Scientist: The target is a HEPN AbiJ-N-terminal domain-containing protein from an Acidobacteriota bacterium, or possibly one domain of it.

Target: MVYGDEHAAATFQKACNDLFEREVSGYRFVDGKVAPITSQEEVGEVEEAANVAGRMKPGAVHFQRALELLADRKSPDYRYSVKESISAVEAACRVLAGKPKAQLTDLLRKVKDTVGLHPALEKAFVSMYGYTSDEQGVRHSLLDESNLTFEDAKFMLVSCAAFVNYLRAKAARSGLGL

Starting 64-residue minibinder: MEELKRKLREWIEEYPNPKRRAALRKALAILDADPDILAHPGSDSSRAFFEALAEAYEEFRRGR

In silico complex, binder last:
């Protein structure tokens, strides 16, 4: 059985994170990368979203890239990390909606109907992603800011990961094959 | 910090995977040279330390 090696890696990562916590480090292992993300809940959401296999893998690849850009300790790229986080949501929604070319707003509307997303939640994410996306035609977005910070990139990575995890759970409860 | 060093030494001795052992020894050497490394996340030493740990992670994942 070849699965034991991933278990060993997870055990190593957890042991390191336990020790980093005891040493009051501002860093943790997240999906094999060391990042300044210390909340166990935030780490969990990112790792879940970044490790999806199958049809939803394109979104997971975007999350892996977003994390890599945020975690680069010498030359982080917070702007592009935010862009990759949004791209991950778009990729996930394209799969769930079955629409390879639609804009994010249309994708979220279709996904809402497909998985039963509450209209208020759909509107909230449309607003959040609309301010960070060219698709809305609004350019007062987070991506236009010259002072994008680690906290901005982390918020977007974690919130987008959590949203995709939530949509996947809703899709599974609705009987969609993913 | 002594707990982290002890754990690194345990991993180095546990199984004789040469690449994993080399990565762990690199991390331990950096930690021995800078015991406050976790407090200085932007330094070249910190980057090298975390890169060494990431290398060890990959060798654990590969099972070698």
């Amino acid at each position: 059985m070849v699965y034991g090696d991933e278990h060993a890696a997870a055990t190593f990562q957890k042991a390191c994170n336990d020790l980093f916590e005891r040493e009051v480090s501002g860093y943790r292992f997240v999906d094999g990368k060391v990042a300044p993300i210390t909340s166990q809940e935030e780490v969990g959401e990112v790792e879940e979203a970044a490790n999806v296999a199958g049809r939803m893998k394109p979104g997971a690849v975007h999350f892996q890239r977003a994390l890599e850009l945020l975690a680069d300790r010498k030359s982080p790229d917070y702007r592009y990390s935010v862009k990759e986080s949004i791209s991950a949501v778009e990729a996930a929604c394209r799969v769930l909606a079955g629409k390879p070319k639609a804009q994010l707003t249309d994708l979220l509307r279709k996904v809402k109907d497909t998985v039963g997303l509450h209209p208020a939640l759909e509107k909230a994410f449309v607003s959040m992603y609309g301010y960070t996306s060219d698709e809305q035609g609004v350019r007062h977005s987070l991506l236009d800011e010259s002072n994008l910070t680690f906290e901005d990139a982390k918020f977007m990575l974690v919130s987008c990961a959590a949203f995709v995890n939530y949509l996947r759970a809703k899709a599974a409860r609705s009987g969609l094959g993913l | 910090m002594e707990e982290l060093k002890r754990k690194l030494r345990e991993w180095i001795e546990e199984y004789p995977n040469p690449k994993r052992r080399a990565a762990l020894r690199k991390a331990l050497a950096i930690l021995d040279a800078d015991p406050d490394i976790l407090a200085h996340p932007g330094s070249d030493s910190s980057r090298a330390f975390f890169e060494a740990l990431a290398e060890a992670y990959e060798e654990f994942r590969r099972g070698r």

How does the binder sit?

Colleague: Its placement on the target is uncertain. All structures and outcomes here are computed, not measured.

Scientist: I'm curious whether R47->N, in the binder's third helix, leaves the target bound more firmly.

Colleague: Yes, more firmly in the prediction, so it becomes the running best. The binder now settles into place, with N47 against target R73. Removing a positive charge beside that arginine probably relieves repulsion.

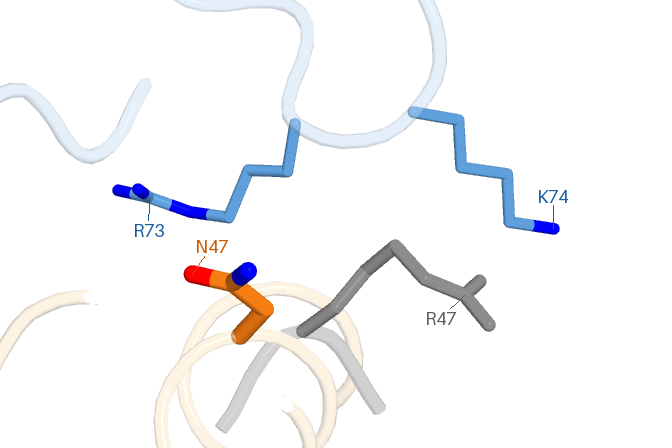
R47->N near target R73 and K74, with the old side chain gray, the new one orange and target residues blue. Dashes in these pictures mark polar contacts in a single prediction; the description keeps to bonds found in a majority of the models.

Scientist: In the first helix, binder E3 touches target L19 and forms a salt bridge with R22. F50, in the third, nestles among target F20, Y27, V34 and R73. Does E3->P/F50->W improve complementarity?

Colleague: No, predicted binding worsens greatly, and the placement becomes uncertain. Tryptophan may be too bulky there, but this pair cannot separate the mutations.

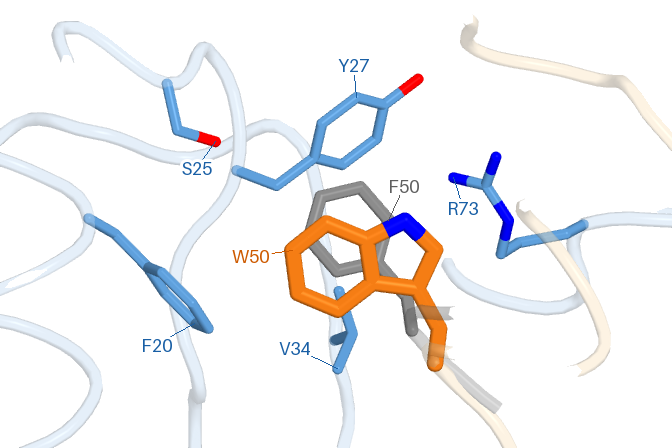
F50->W with target F20, S25, Y27, V34 and R73.

Scientist: Would ordering E3->P alone, giving up that salt bridge, get me a better binder?

Colleague: No, an equivalent one is predicted, so E3 stays. Proline only grazes target L19 and E23. The salt bridge seems dispensable, which points to tryptophan as the previous mutant's problem.

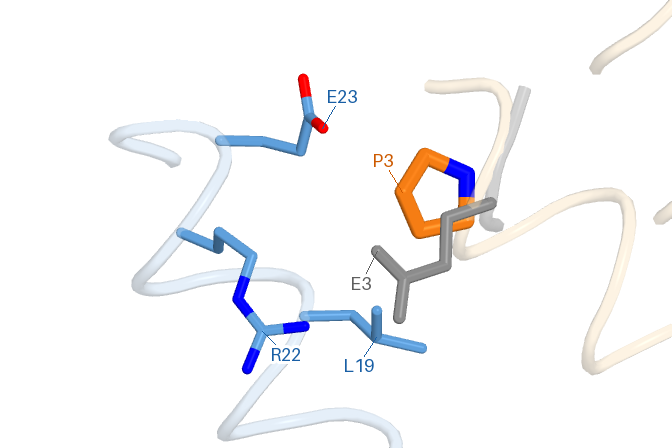
E3->P with target L19, R22 and E23.

Scientist: Categorise F50->R, replacing the ring that lies against target F20, Y27, V34 and R73.

Colleague: Affinity-reducing, by prediction, with no dependable docking. A positive charge probably suits neither the hydrophobic patch nor neighbouring R73.

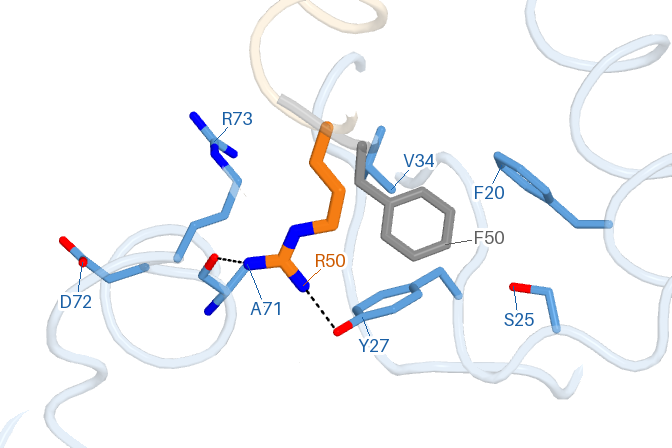
F50->R with target F20, S25, Y27, V34 and A71 to R73.

Scientist: Binder E51, in the third helix, only brushes target R73. Does E51->W do anything to binding?

Colleague: Yes, it greatly weakens modelled binding and leaves the placement unresolved. Despite the light contact, a negative charge near R73 may matter, or tryptophan may not fit.

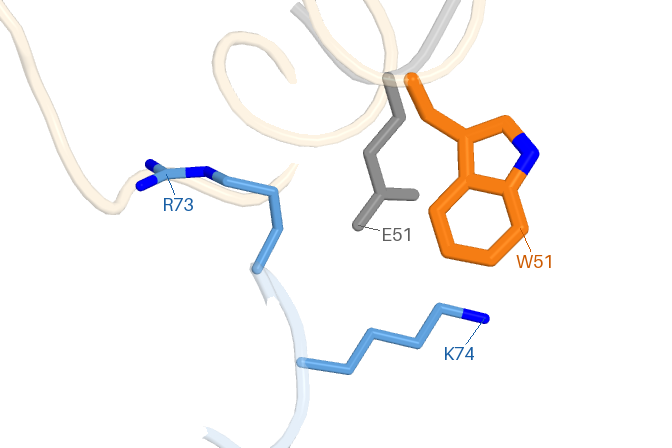
E51->W with target R73 and K74.

Scientist: Does E3->D/F50->A disrupt association? It shortens both the binder's link to target R22 and its side chain beside target F20.

Colleague: Yes, predicted association is disrupted, and no clear arrangement emerges. Alanine would leave the ring's space empty, though aspartate could share the blame.

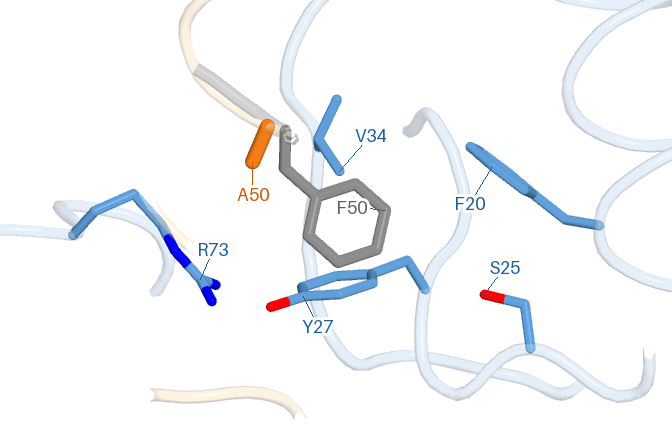
F50->A with target F20, S25, Y27, V34 and R73.

Scientist: Further along the third helix, binder Y57 rests on target A9, F12, Q13, F29 and G32. Does changing it along with the ring beside target F20, as F50->I/Y57->F, give a firmer hold?

Colleague: No, the computed hold is far weaker and the docking unreliable. Branched isoleucine may be a poor substitute for a flat ring, but position 57 also loses its hydroxyl.

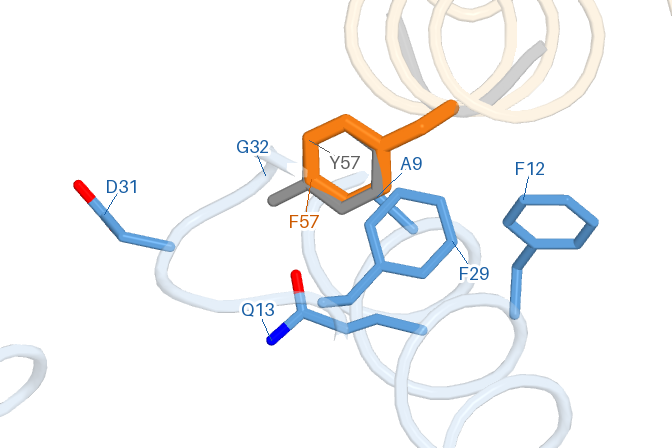
Y57->F with target A9, F12, Q13, F29, D31 and G32.

Scientist: Does E3->D/E51->K improve complementarity? These are the binder's glutamates near target R22 and R73, respectively.

Colleague: No, predicted binding worsens. D3 just skims target L19 and R22, and K51 has no lasting contact. Binder N47 gains a hydrogen bond to R73 and binder R61 meets target A9, without compensating. Reversing the charge near R73 is a plausible cause, though it isn't isolated.

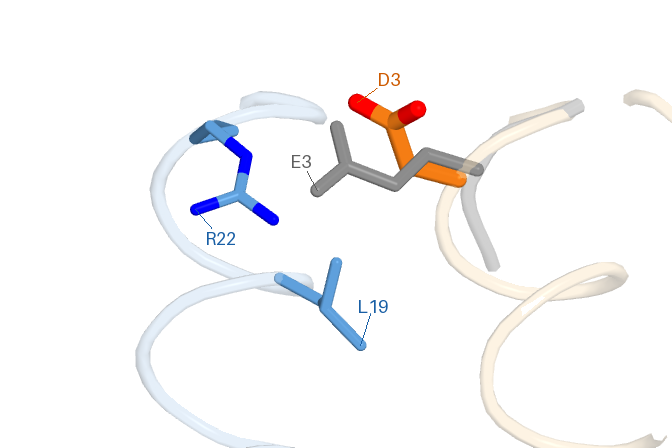
E3->D with target L19 and R22.

Scientist: Binder F49, also in the third helix, grazes target F20, while Y57 covers the patch around target F12 and F29. Would F49->M/Y57->F give me a better binder?

Colleague: No, a worse one is expected. M49 loses its light contact, F57 keeps all the tyrosine's partners, and binder L53 reaches target F12. The contacts explain little, and either the lost ring or the lost hydroxyl could matter.

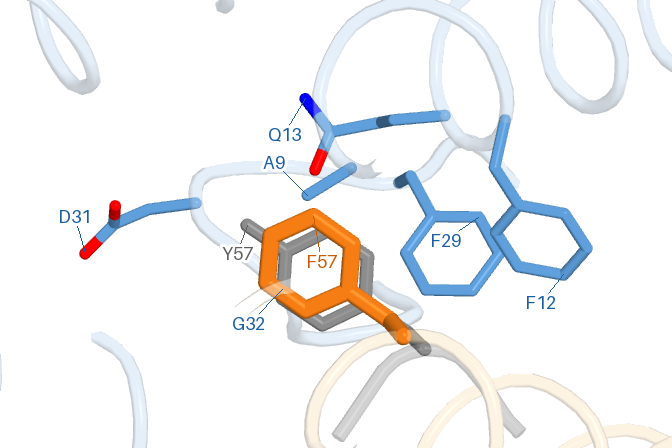
Y57->F with target A9, F12, Q13, F29, D31 and G32.

Scientist: Binder L24, in the second helix, leans on target F12, and R61, late in the third, brushes target D5 and A9. How would you categorise L24->F/R61->Y?

Colleague: Strongly affinity-reducing in the prediction, with the binder's position in doubt. Phenylalanine might crowd F12, or tyrosine might forfeit attraction to the target's acidic D5 and E6.

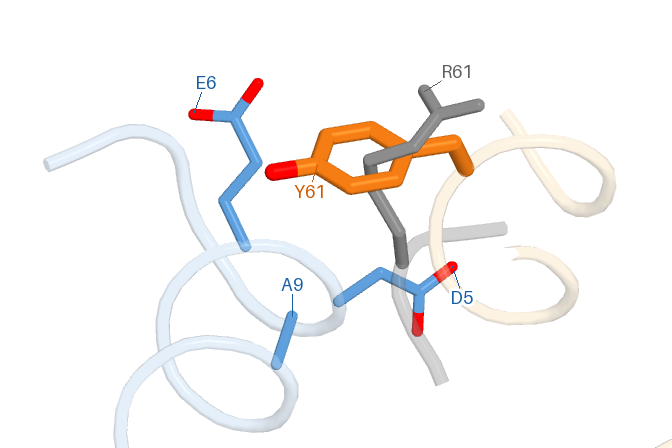
R61->Y with target D5, E6 and A9.

Scientist: Binder P41 sits in a loop against target Y27. Does P41->V affect binding at all?

Colleague: Not really, it's predicted to be neutral, so proline stays. Valine keeps the contact, suggesting that either small nonpolar side chain suffices.

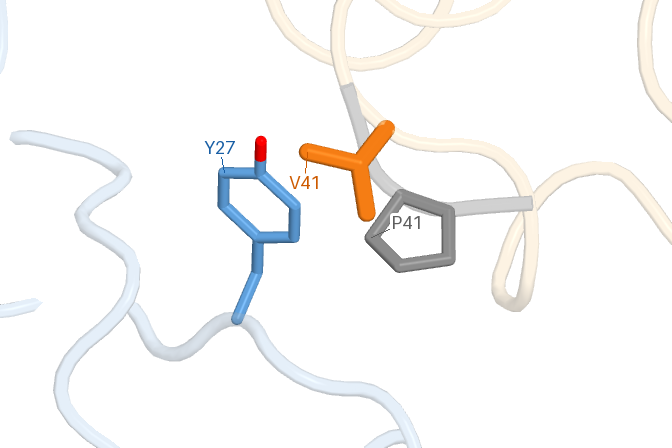
P41->V with target Y27.

Scientist: Does F50->Y disrupt association where the binder's ring meets target F20, Y27, V34 and R73?

Colleague: No, predicted association is strongly promoted, and this becomes the running best. Y50 keeps those contacts and adds a hydrogen bond to target S25, although binder L38 loses touch with F20. Tyrosine probably preserves the ring's fit while offering its hydroxyl to a polar partner at the patch's edge.

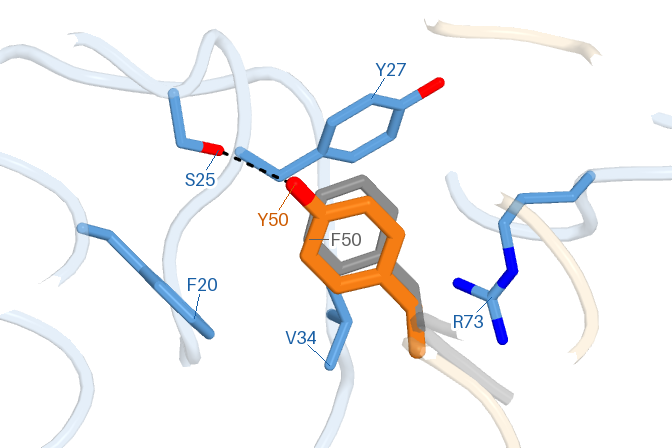
F50->Y with target F20, S25, Y27, V34 and R73.

Scientist: Binder L53, in the third helix, touches target F20 and F29, one turn from Y57 over target F12. I wonder whether L53->F/Y57->H holds the target more firmly than the running best.

Colleague: Yes, more firmly as modelled, and both mutations carry forward. F53 keeps its partners and also reaches target C16. H57 retains A9, F12, F29 and G32 but releases Q13. The larger ring at 53 may fill the hydrophobic surface better, though the credit cannot be divided.

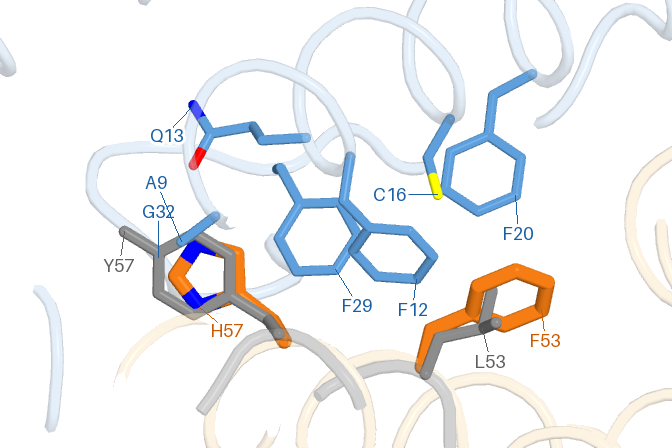
L53->F/Y57->H with target A9, F12, Q13, C16, F20, F29 and G32.

Scientist: Does L24->R improve complementarity where the binder's leucine meets target F12?

Colleague: No, computed binding worsens sharply. Arginine makes no stable contact, and binder E3 slips off target L19. This spot probably wants a compact hydrophobic side chain, consistent with the earlier mutant carrying phenylalanine here.

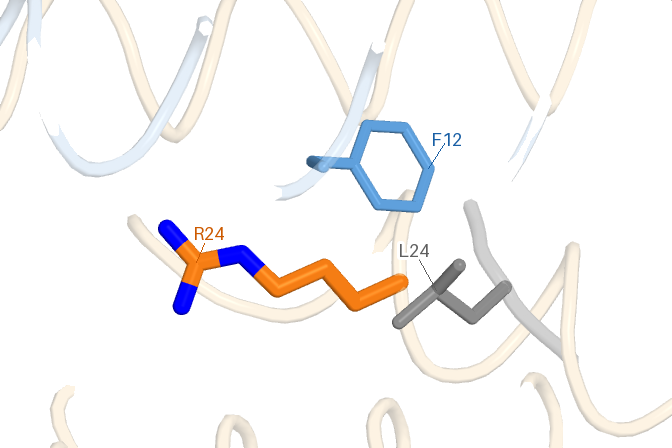
L24->R with target F12.

Scientist: Binder N17 lies in a loop, with no persistent target contact. Would ordering N17->R get me something better?

Colleague: No, an equivalent binder is expected, and N17 stays. Arginine doesn't engage the target either, so the position is probably too distant to matter.

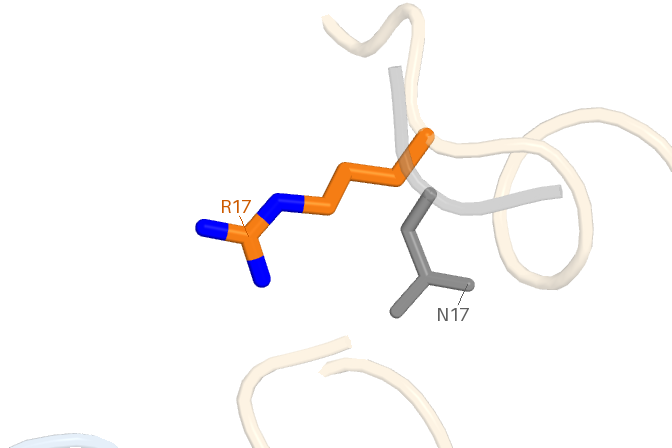
N17->R, with no target residue close enough to draw.

Scientist: Binder E3 now touches just target L19, and binder L38, in a loop, lies against target E23 and S25. Categorise E3->L/L38->K.

Colleague: Affinity-neutral in the prediction, so neither is kept. L3 contacts target L19 and R22, and binder L4 reaches F20. Both form backbone hydrogen bonds with target E23, while K38 bonds to E23's backbone. These additions may merely offset L38's lost packing.

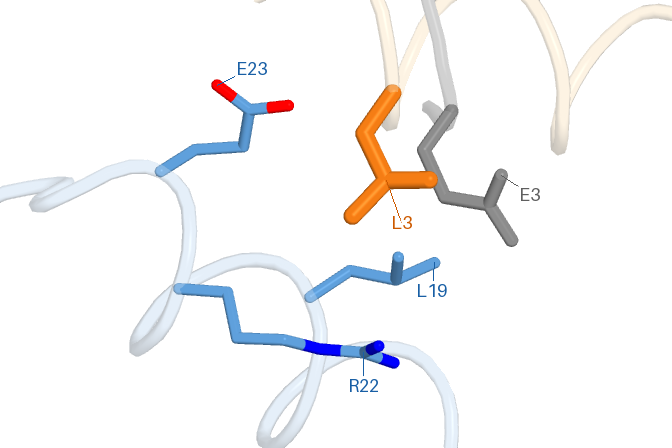
E3->L with target L19, R22 and E23.

Scientist: Binder M1 makes a backbone hydrogen bond with target E23, and F53 spans target C16, F20 and F29. Does M1->Y/F53->L change binding?

Colleague: Yes, it greatly weakens predicted binding. Y1 keeps the hydrogen bond, while L53 retains F20 and F29 but loses C16. That suggests the ring at 53 matters, although tyrosine's effect isn't separated out.

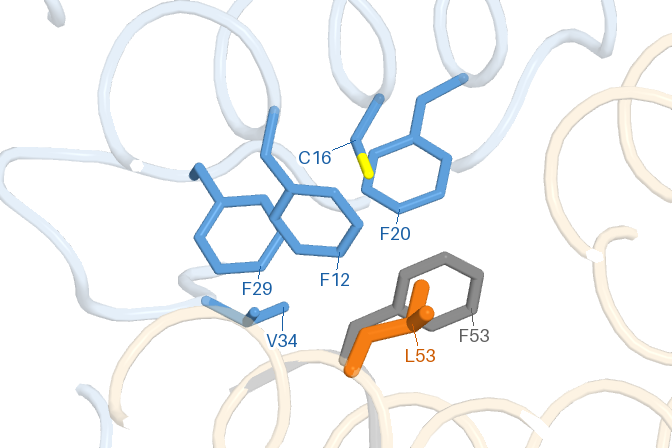
F53->L with target F12, C16, F20, F29 and V34.

Scientist: Does M1->A disrupt association, given that terminal residue's bond to target E23?

Colleague: No, modelled association is essentially unaffected, so M1 stays. The backbone bond survives, presumably because it doesn't need methionine's side chain. Binder L4 now touches target E23, while binder E3 sits close to that like charge.

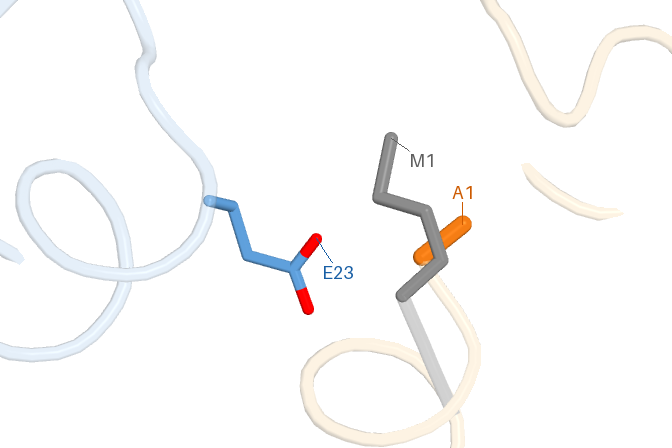
M1->A with target E23.

Scientist: Which design comes out best overall?

Colleague: The one carrying R47->N/F50->Y/L53->F/Y57->H. It is predicted to bind far better than the start, with a confidently modelled interface.

Final design: MEELKRKLREWIEEYPNPKRRAALRKALAILDADPDILAHPGSDSSNAFYEAFAEAHEEFRRGR

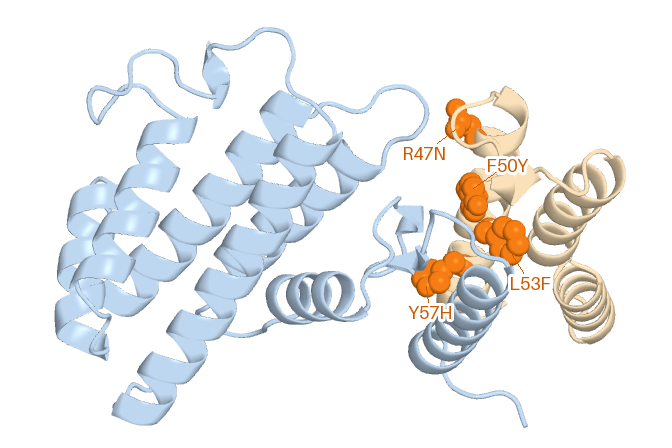
The final complex, with the target pale blue, the binder pale orange and side chains differing from the start as orange spheres.

Scientist: What does this target want from a binder?

Colleague: The predictions favor a third helix that lays rings across the target's hydrophobic face. Tyrosine at 50 covers target F20, Y27 and V34 and hydrogen-bonds to S25. Phenylalanine at 53 meets C16, F20 and F29, and came in together with histidine at 57, over F12 and F29. Binder W11, A56 and F60 also surround target F12, though they were never varied, and leucine is favored beside it at 24.

Near target R73, the predictions favor neutral asparagine at 47 and glutamate at 51, which forms a salt bridge with it in the final design. Binder positions 1, 3, 17 and 41 tolerated the single substitutions tried. The predictions argue against arginine at 24, 47 or 50 and tryptophan at 50 or 51. Less certainly, since these came in pairs, they also disfavor lysine at 51 and giving up the ring at 50 or 53 for a smaller aliphatic side chain.